Mutating a minibinder against a bacterial AsnC/Lrp domain

The target was a bacterial transcription regulator AsnC/Lrp ligand binding domain-containing protein.

Target sequence: MKNLEAAGIIQGYSALVDQKACGFPITCLVRIRLANHAQDTVQAFEQKIAETDAVLDCYLMTGGADYELRVVARSLDDYEQLVRQTIQTLPGIASIETSFAYGVVKKSRILPVMAQKGA

Starting binder: GEVIVRLRAEFLVGGRILPHTTVFTYPDDLSDRERAEMEAMVEEIAELMRRGALTFTKEVERRPN

The predicted pose of the binder on its target:
Amino acid sequence: MKNLEAAGIIQGYSALVDQKACGFPITCLVRIRLANHAQDTVQAFEQKIAETDAVLDCYLMTGGADYELRVVARSLDDYEQLVRQTIQTLPGIASIETSFAYGVVKKSRILPVMAQKGA
Amino acid sequence: GEVIVRLRAEFLVGGRILPHTTVFTYPDDLSDRERAEMEAMVEEIAELMRRGALTFTKEVERRPN
């Protein structure tokens, strides 16, 4: 464990929690397209995302969107306020597309290799 | 098959127009109760999006199997 931490392979520890029981029953995927990809626009956008606690994941995408965010919220009203006050005000946004998760079939942060014994 | 609902709005943000689309995709064979719950969520989000929007449209598409 200590050797994996020193090598930067283990970046931290967290618990798997029941998101609804913690008061965040809303999950949505937010796909963002930027108006331009100038380095200062990209850096400002990505820094603001890093500061936004409600954004749990942000991926650079190959496809019709530049980023895909996983966003959590306490209610639909809370989500709408987050969109208006935080997401829509991100620098350089050209468009936003949102979809809501209405069910969870599987949720895991465990890598497949970690599930194997001796392979 | 599936039902696709697209809620499209445009907002004025910092002097520019920002389009925002919310998409719901769900099976067309949900029970009456499940369909009513989904439709209620769609309408709540639609109401929230209309607040402050310059434009708003709702489109429903039924995609066959």
């Amino acid at each position: 464990m200590k050797n994996l931490e020193a090598a930067g392979i283990i970046q931290g520890y967290s618990a798997l929690v029941d998101q609804k029981a913690c008061g965040f029953p809303i999950t949505c995927l937010v796909r963002i397209r930027l108006a331009n990809h100038a380095q200062d626009t990209v850096q400002a956008f990505e820094q603001k995302i890093a500061e936004t606690d409600a954004v749990l994941d942000c991926y650079l995408m190959t496809g019709g969107a530049d980023y895909e965010l996983r966003v959590v919220a306490r209610s639909l009203d809370d989500y709408e306020q987050l969109v208006r006050q935080t997401i829509q005000t991100l620098p350089g946004i050209a468009s936003i597309e949102t979809s809501f998760a209405y069910g969870v079939v599987k949720k895991s942060r465990i890598l497949p290799v970690m599930a194997q014994k001796g392979a | 098959g599936e039902v696709i609902v697209r809620l499209r709005a445009e907002f004025l943000v910092g002097g520019r127009i920002l389009p925002h689309t919310t998409v719901f995709t769900y099976p067309d064979d949900l029970s009456d109760r499940e369909r009513a719950e989904m439709e209620a969520m769609v309408e709540e989000i639609a109401e929230l999006m209309r607040r402050g929007a310059l434009t708003f449209t709702k489109e429903v598409e039924r995609r066959p199997n």

All structures and binding outcomes here were predicted from models of the binder with its target, and none was measured.

1. P19A/M41F ranked about level with the starting design, which remained the current lead. In the binder's second strand, alanine gave up proline's packing against target S95, but kept the backbone hydrogen bond to I96 and added one to A94. In the binder's helix, F41 reached target F100 as well as L76. Binder F11 and V13 both lost touch with target Q88, so gains and losses may have cancelled.

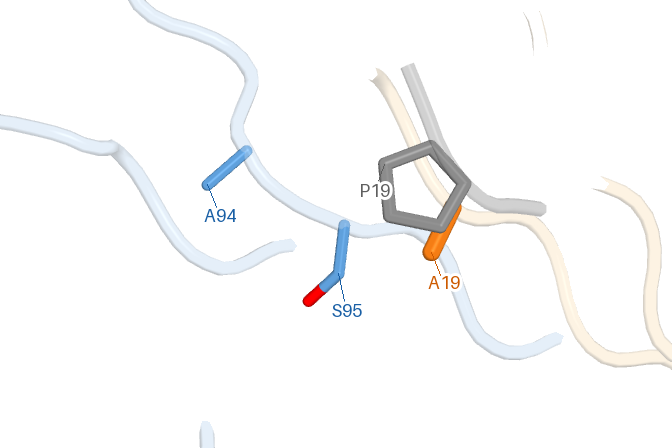
P19A beside target A94 and S95, with the old side chain in gray, the new one in orange and target residues in blue. Only one of the repeated predictions is pictured each time, with dashes for its possible hydrogen bonds; the description keeps to bonds found in a majority of the models.

2. R51A left predicted affinity essentially unchanged. The arginine, in a binder loop, had formed a salt bridge with target D77, whereas alanine made no lasting contact. That charge pair apparently contributed little, as is common when water competes for both partners.

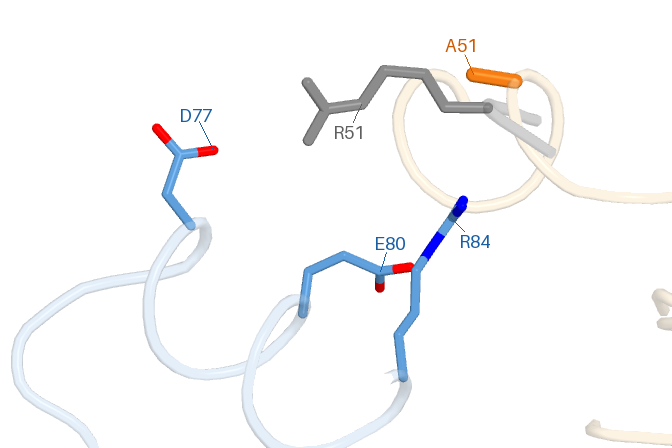
R51A with target D77, E80 and R84.

3. R51H also scored on a par with the current lead. The salt bridge to target D77 again disappeared, and H51 made a hydrogen bond involving the backbone with target R84. Neither replacement was kept, but the position seemed tolerant.

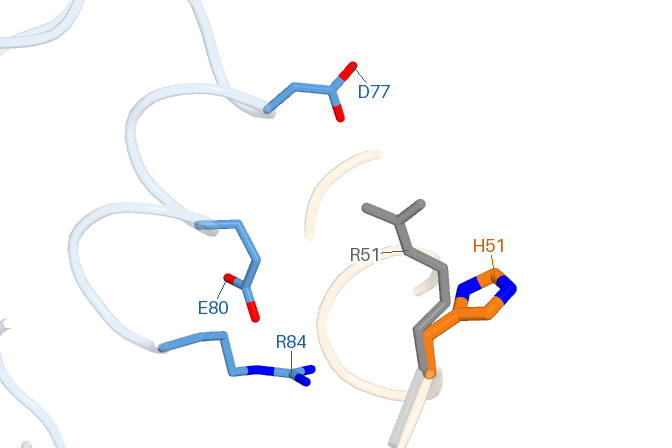
R51H near target D77, E80 and R84.

4. L18F/M49T ranked far below the current lead. L18, on the binder's second strand, had rested against target Q88 and I93, while M49 only grazed target R84. The mutant could not be placed on the target with confidence, so there were no reliable new contacts to interpret, and this pair alone could not show which mutation was responsible.

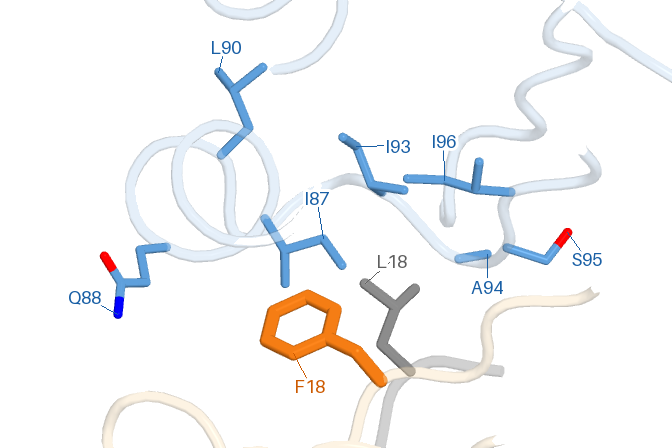
L18F with target Q88, I93 and nearby residues, including I87, L90 and I96.

5. M38H made no real difference to the ranking and was not kept. Methionine in the binder's helix had packed against Y102 in a target loop, and histidine only brushed it. Loosening this contact seemed to cost little.

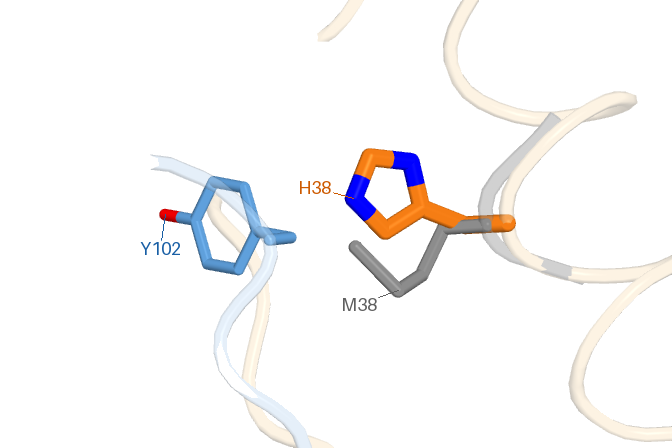
M38H next to target Y102.

6. V23T/I45V was predicted to bind about as tightly as the current lead. Threonine lost valine's packing on target E97 but preserved the backbone hydrogen bond to T98. Both residues are beta-branched and suit a strand, which may explain the tolerance. In the binder's helix, the smaller V45 still reached target L76 and F100. Neither mutation was carried forward.

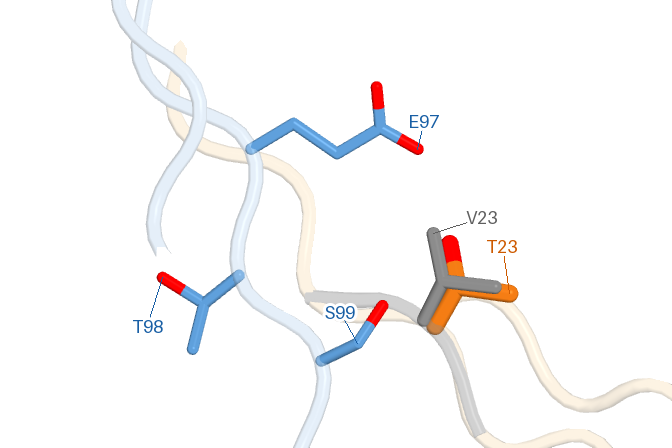
V23T alongside target E97, T98 and S99.

7. L18F on its own was expected to be a weaker binder. The ring kept leucine's contacts with target Q88 and I93 and added I96, while binder F11 lost Q88. A rigid aromatic may fit less comfortably here than leucine, despite touching more of the target. The drop was smaller than in mutant 4, suggesting that M49T had added to that loss, at least in combination.

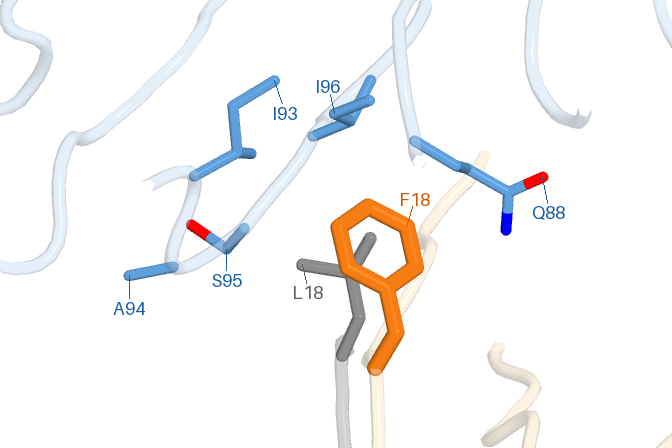
L18F among target Q88, I93, A94, S95 and I96.

8. T22N ranked alongside the current lead without displacing it. Asparagine retained this strand position's packing on target F100 and added a hydrogen bond to Y79, as did binder H20. New hydrogen bonds often only repay the cost of removing water from polar groups, which may have happened here.

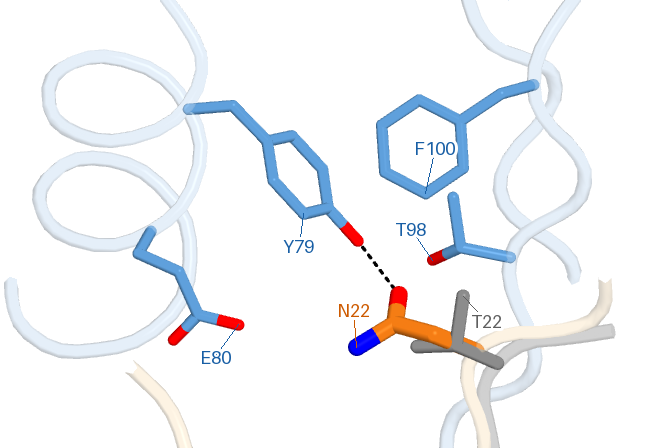
T22N with target Y79, E80, T98 and F100.

9. With M49W, predicted affinity fell. Methionine's glancing contact with target R84 became an equally marginal one with E80. Binder L48 also lost its packing on target L76, and binder F11 lost Q88. The bulky indole probably disturbed how the end of the helix sat while offering little in return.

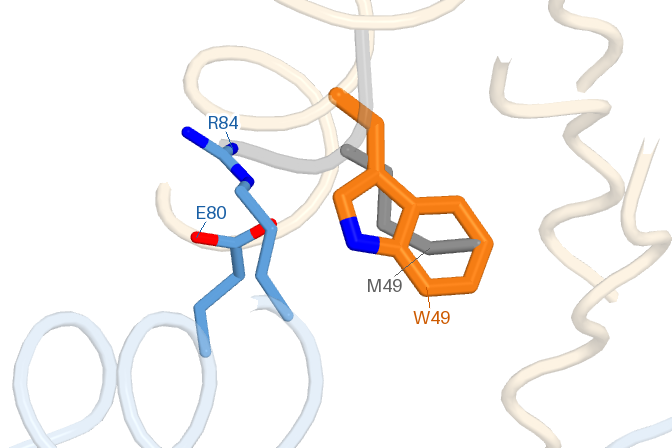
M49W near target E80 and R84.

10. V13I/P19L scored about the same as the current lead and was set aside. In the binder's first strand, isoleucine made less contact with target Q88 than valine had. L19 behaved like the earlier alanine, losing the packing on target S95 while forming backbone hydrogen bonds with A94 and I96. Backbone pairing seemed to matter more at position 19 than side-chain identity.

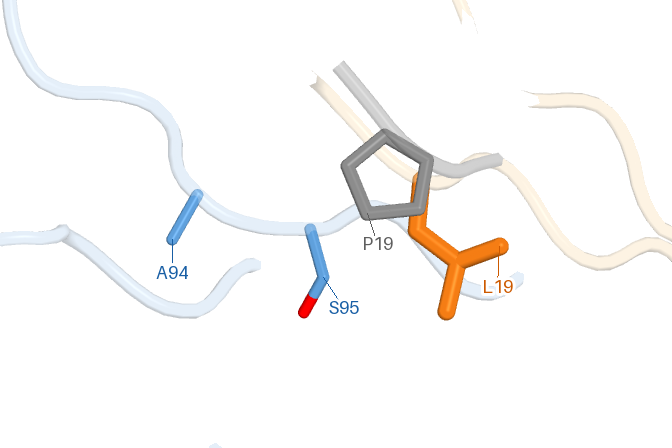
P19L beside target A94 and S95.

11. T22L was predicted to bind more weakly. Leucine packed on target T98 as well as F100, but binder H20 lost its hydrogen bond to T98, I45 lost F100, and F11 lost Q88. Since threonine and asparagine both worked here, the larger, nonpolar side chain may have crowded its neighbours.

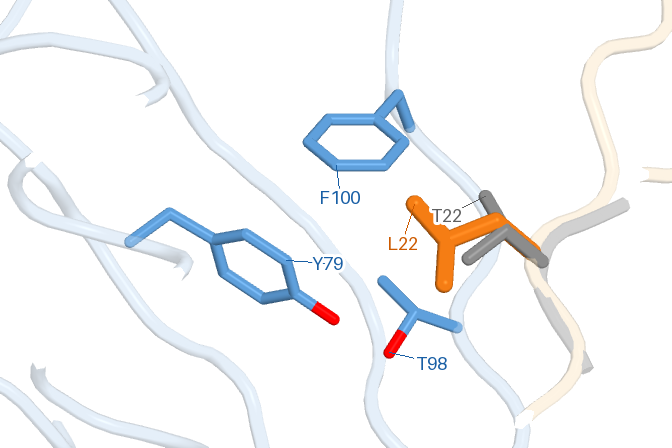
T22L with target Y79, T98 and F100.

12. M49Y scored below the current lead. Tyrosine made no persistent target contact, losing even methionine's light touch on R84. The hydrogen bonds from binder H20 to target T98 and from binder L48 to target R84 also vanished. Together with tryptophan, this suggested that a large ring at 49 unsettles nearby interactions.

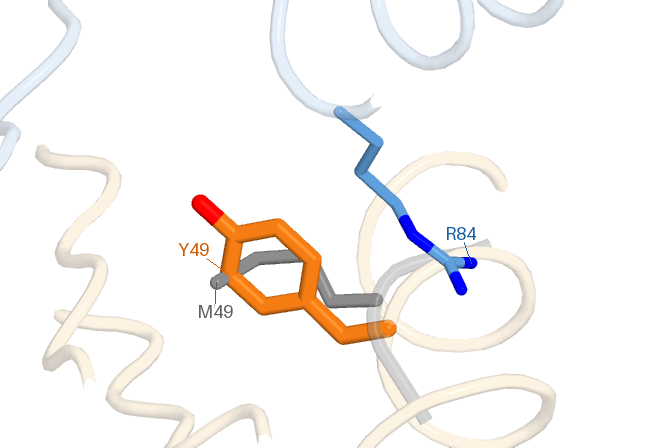
M49Y near target R84.

13. I45F ranked higher and became the current lead. Isoleucine in the binder's helix had touched target L76 and F100, and phenylalanine kept both while extending to Y79 and E80. The ring probably filled space between the target's helix and strand that isoleucine and valine left open, with Y79 and F100 as aromatic partners. Elsewhere, binder P27 gained contact with target Y102, and binder F11 lost Q88.

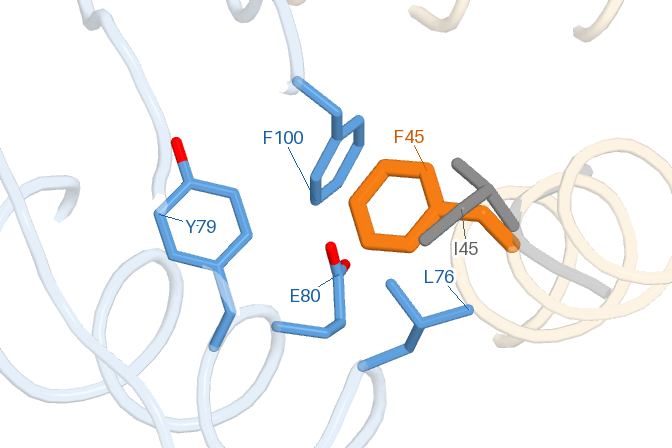
I45F among target L76, Y79, E80 and F100.

14. F11Y/H20R, made on top of I45F, raised predicted affinity again, and both mutations joined the current lead. Y11, on the binder's first strand, kept phenylalanine's packing on target R84 and added a hydrogen bond to it. On the second strand, R20 preserved histidine's packing on target V83 and I96 but gave up the hydrogen bond to T98. It gained a salt bridge with target E80, plus packing and a hydrogen bond with Q88, while binder V13 lost Q88. Arginine's long stem and charged tip plausibly suited this mixed surface, despite the like charge of target R84 nearby. Neither mutation was tested alone, so the credit could not be divided.

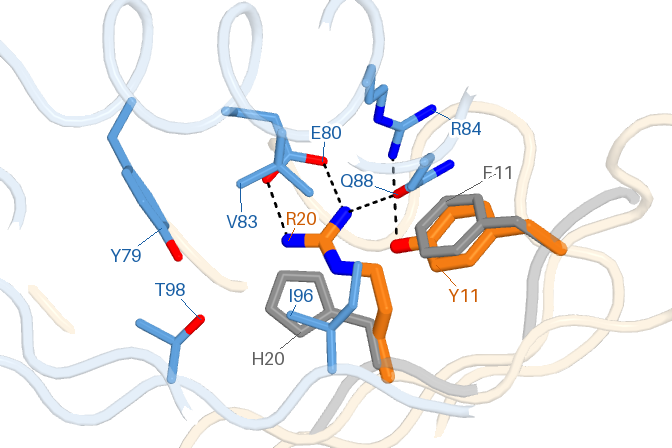
H20R and F11Y with target E80, V83, R84, Q88, I96 and their neighbours.

15. M38Q scored above the current lead and took its place. Glutamine packed on target Y102 just as methionine had. Elsewhere, binder V23 gained a backbone hydrogen bond with target F100 and binder L18 reached S95, while binder R20 stopped packing on Q88. The extended strand pairing may have helped, although the contacts at 38 itself did not explain the gain.

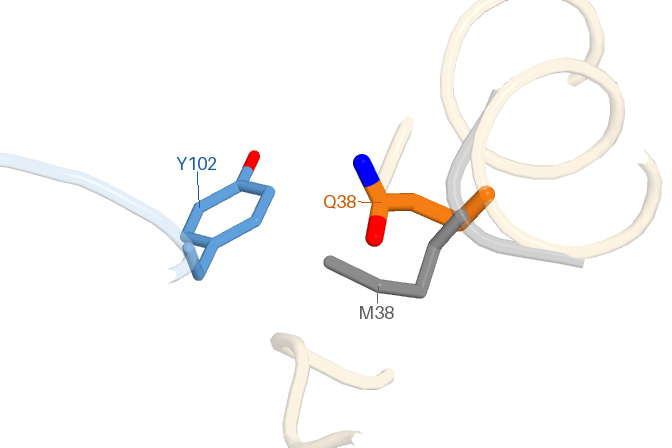
M38Q next to target Y102.

16. F24Y/Q38E ranked lower and was dropped. Y24, on the binder's second strand, packed on target F100 as phenylalanine had. E38 no longer held target Y102, and binder Y26 lost that residue too, though binder T25 picked it up. A charged carboxylate may prefer water to the tyrosine ring, but a cost from the new hydroxyl at 24 could not be excluded.

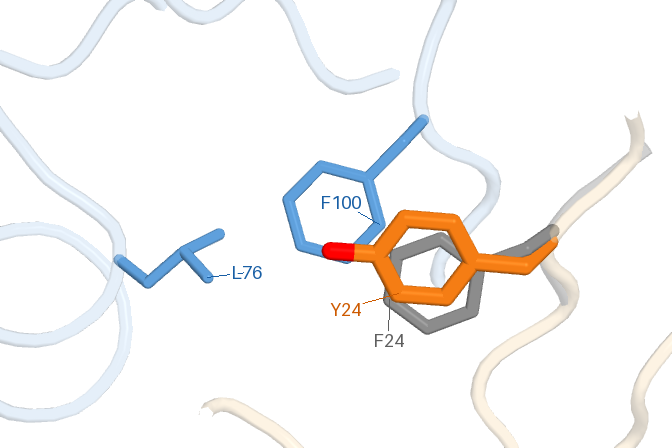
F24Y with target L76 and F100.

17. Q38Y was expected to be a weaker binder than the current lead. Tyrosine still packed on target Y102, but binder Y26 again lost its contact there, perhaps displaced by the larger ring. Across methionine, histidine, glutamine and tyrosine, simply touching Y102 from position 38 did not account for the ranking.

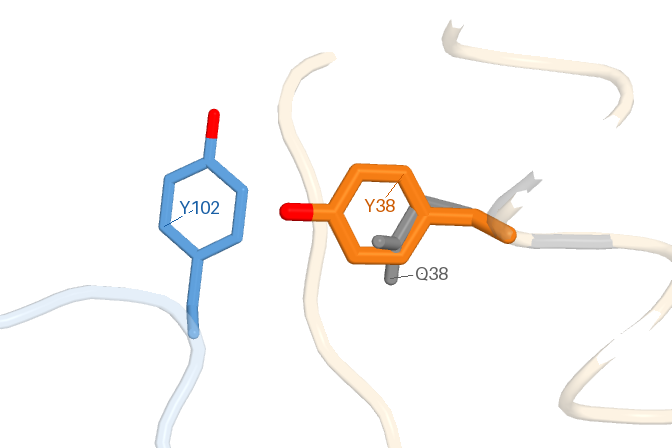
Q38Y beside target Y102.

The best design overall was mutant 15, carrying F11Y/H20R/M38Q/I45F. It ranked far above the starting binder, and its interface was modelled with confidence.

Final binder: GEVIVRLRAEYLVGGRILPRTTVFTYPDDLSDRERAEQEAMVEEFAELMRRGALTFTKEVERRPN

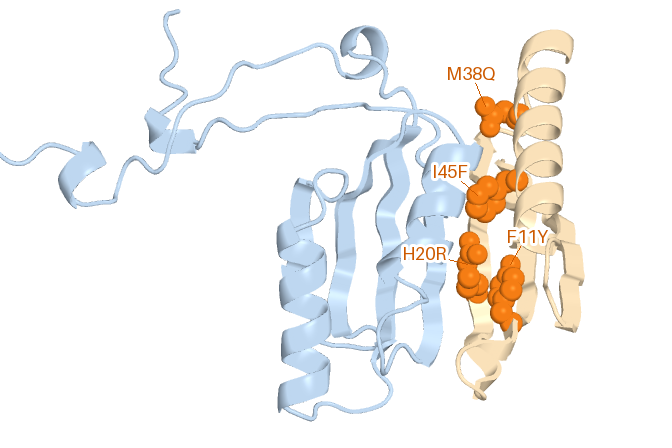
The whole final complex, with the target in pale blue, the binder in pale orange and the side chains that differ from the start as orange spheres.

The predictions favored a binder that paired a strand with the target's strand and laid a helix against the neighbouring surface. Binder P19, T21 and V23 made backbone hydrogen bonds with target I96, T98 and F100, and side-chain changes at 19 and 23 were tolerated in the pairs tested. Along that strand, leucine was preferred to phenylalanine at 18, against target Q88 and I93, and a small polar residue was preferred to leucine at 22.

The clearest preference was for phenylalanine at binder position 45, against target L76, Y79, E80 and F100, with binder F24, M41 and L48 packing on the same patch. Arginine at 20 and tyrosine at 11 were favored as a pair. R20 reached target E80 and Q88, while Y11 packed on R84, though its hydrogen bond was absent from the final model. Near target Y102, neutral, flexible glutamine did best at 38, with binder Y26 and P27 sharing that contact.

The salt bridge from binder 51 to target D77 appeared dispensable. The predictions argued against large aromatics at 49, tyrosine at 38, and the combinations L18F/M49T and F24Y/Q38E. Added bulk was favored where it appeared to fill available space, as at 45, and disfavored where it seemed to disturb its neighbours.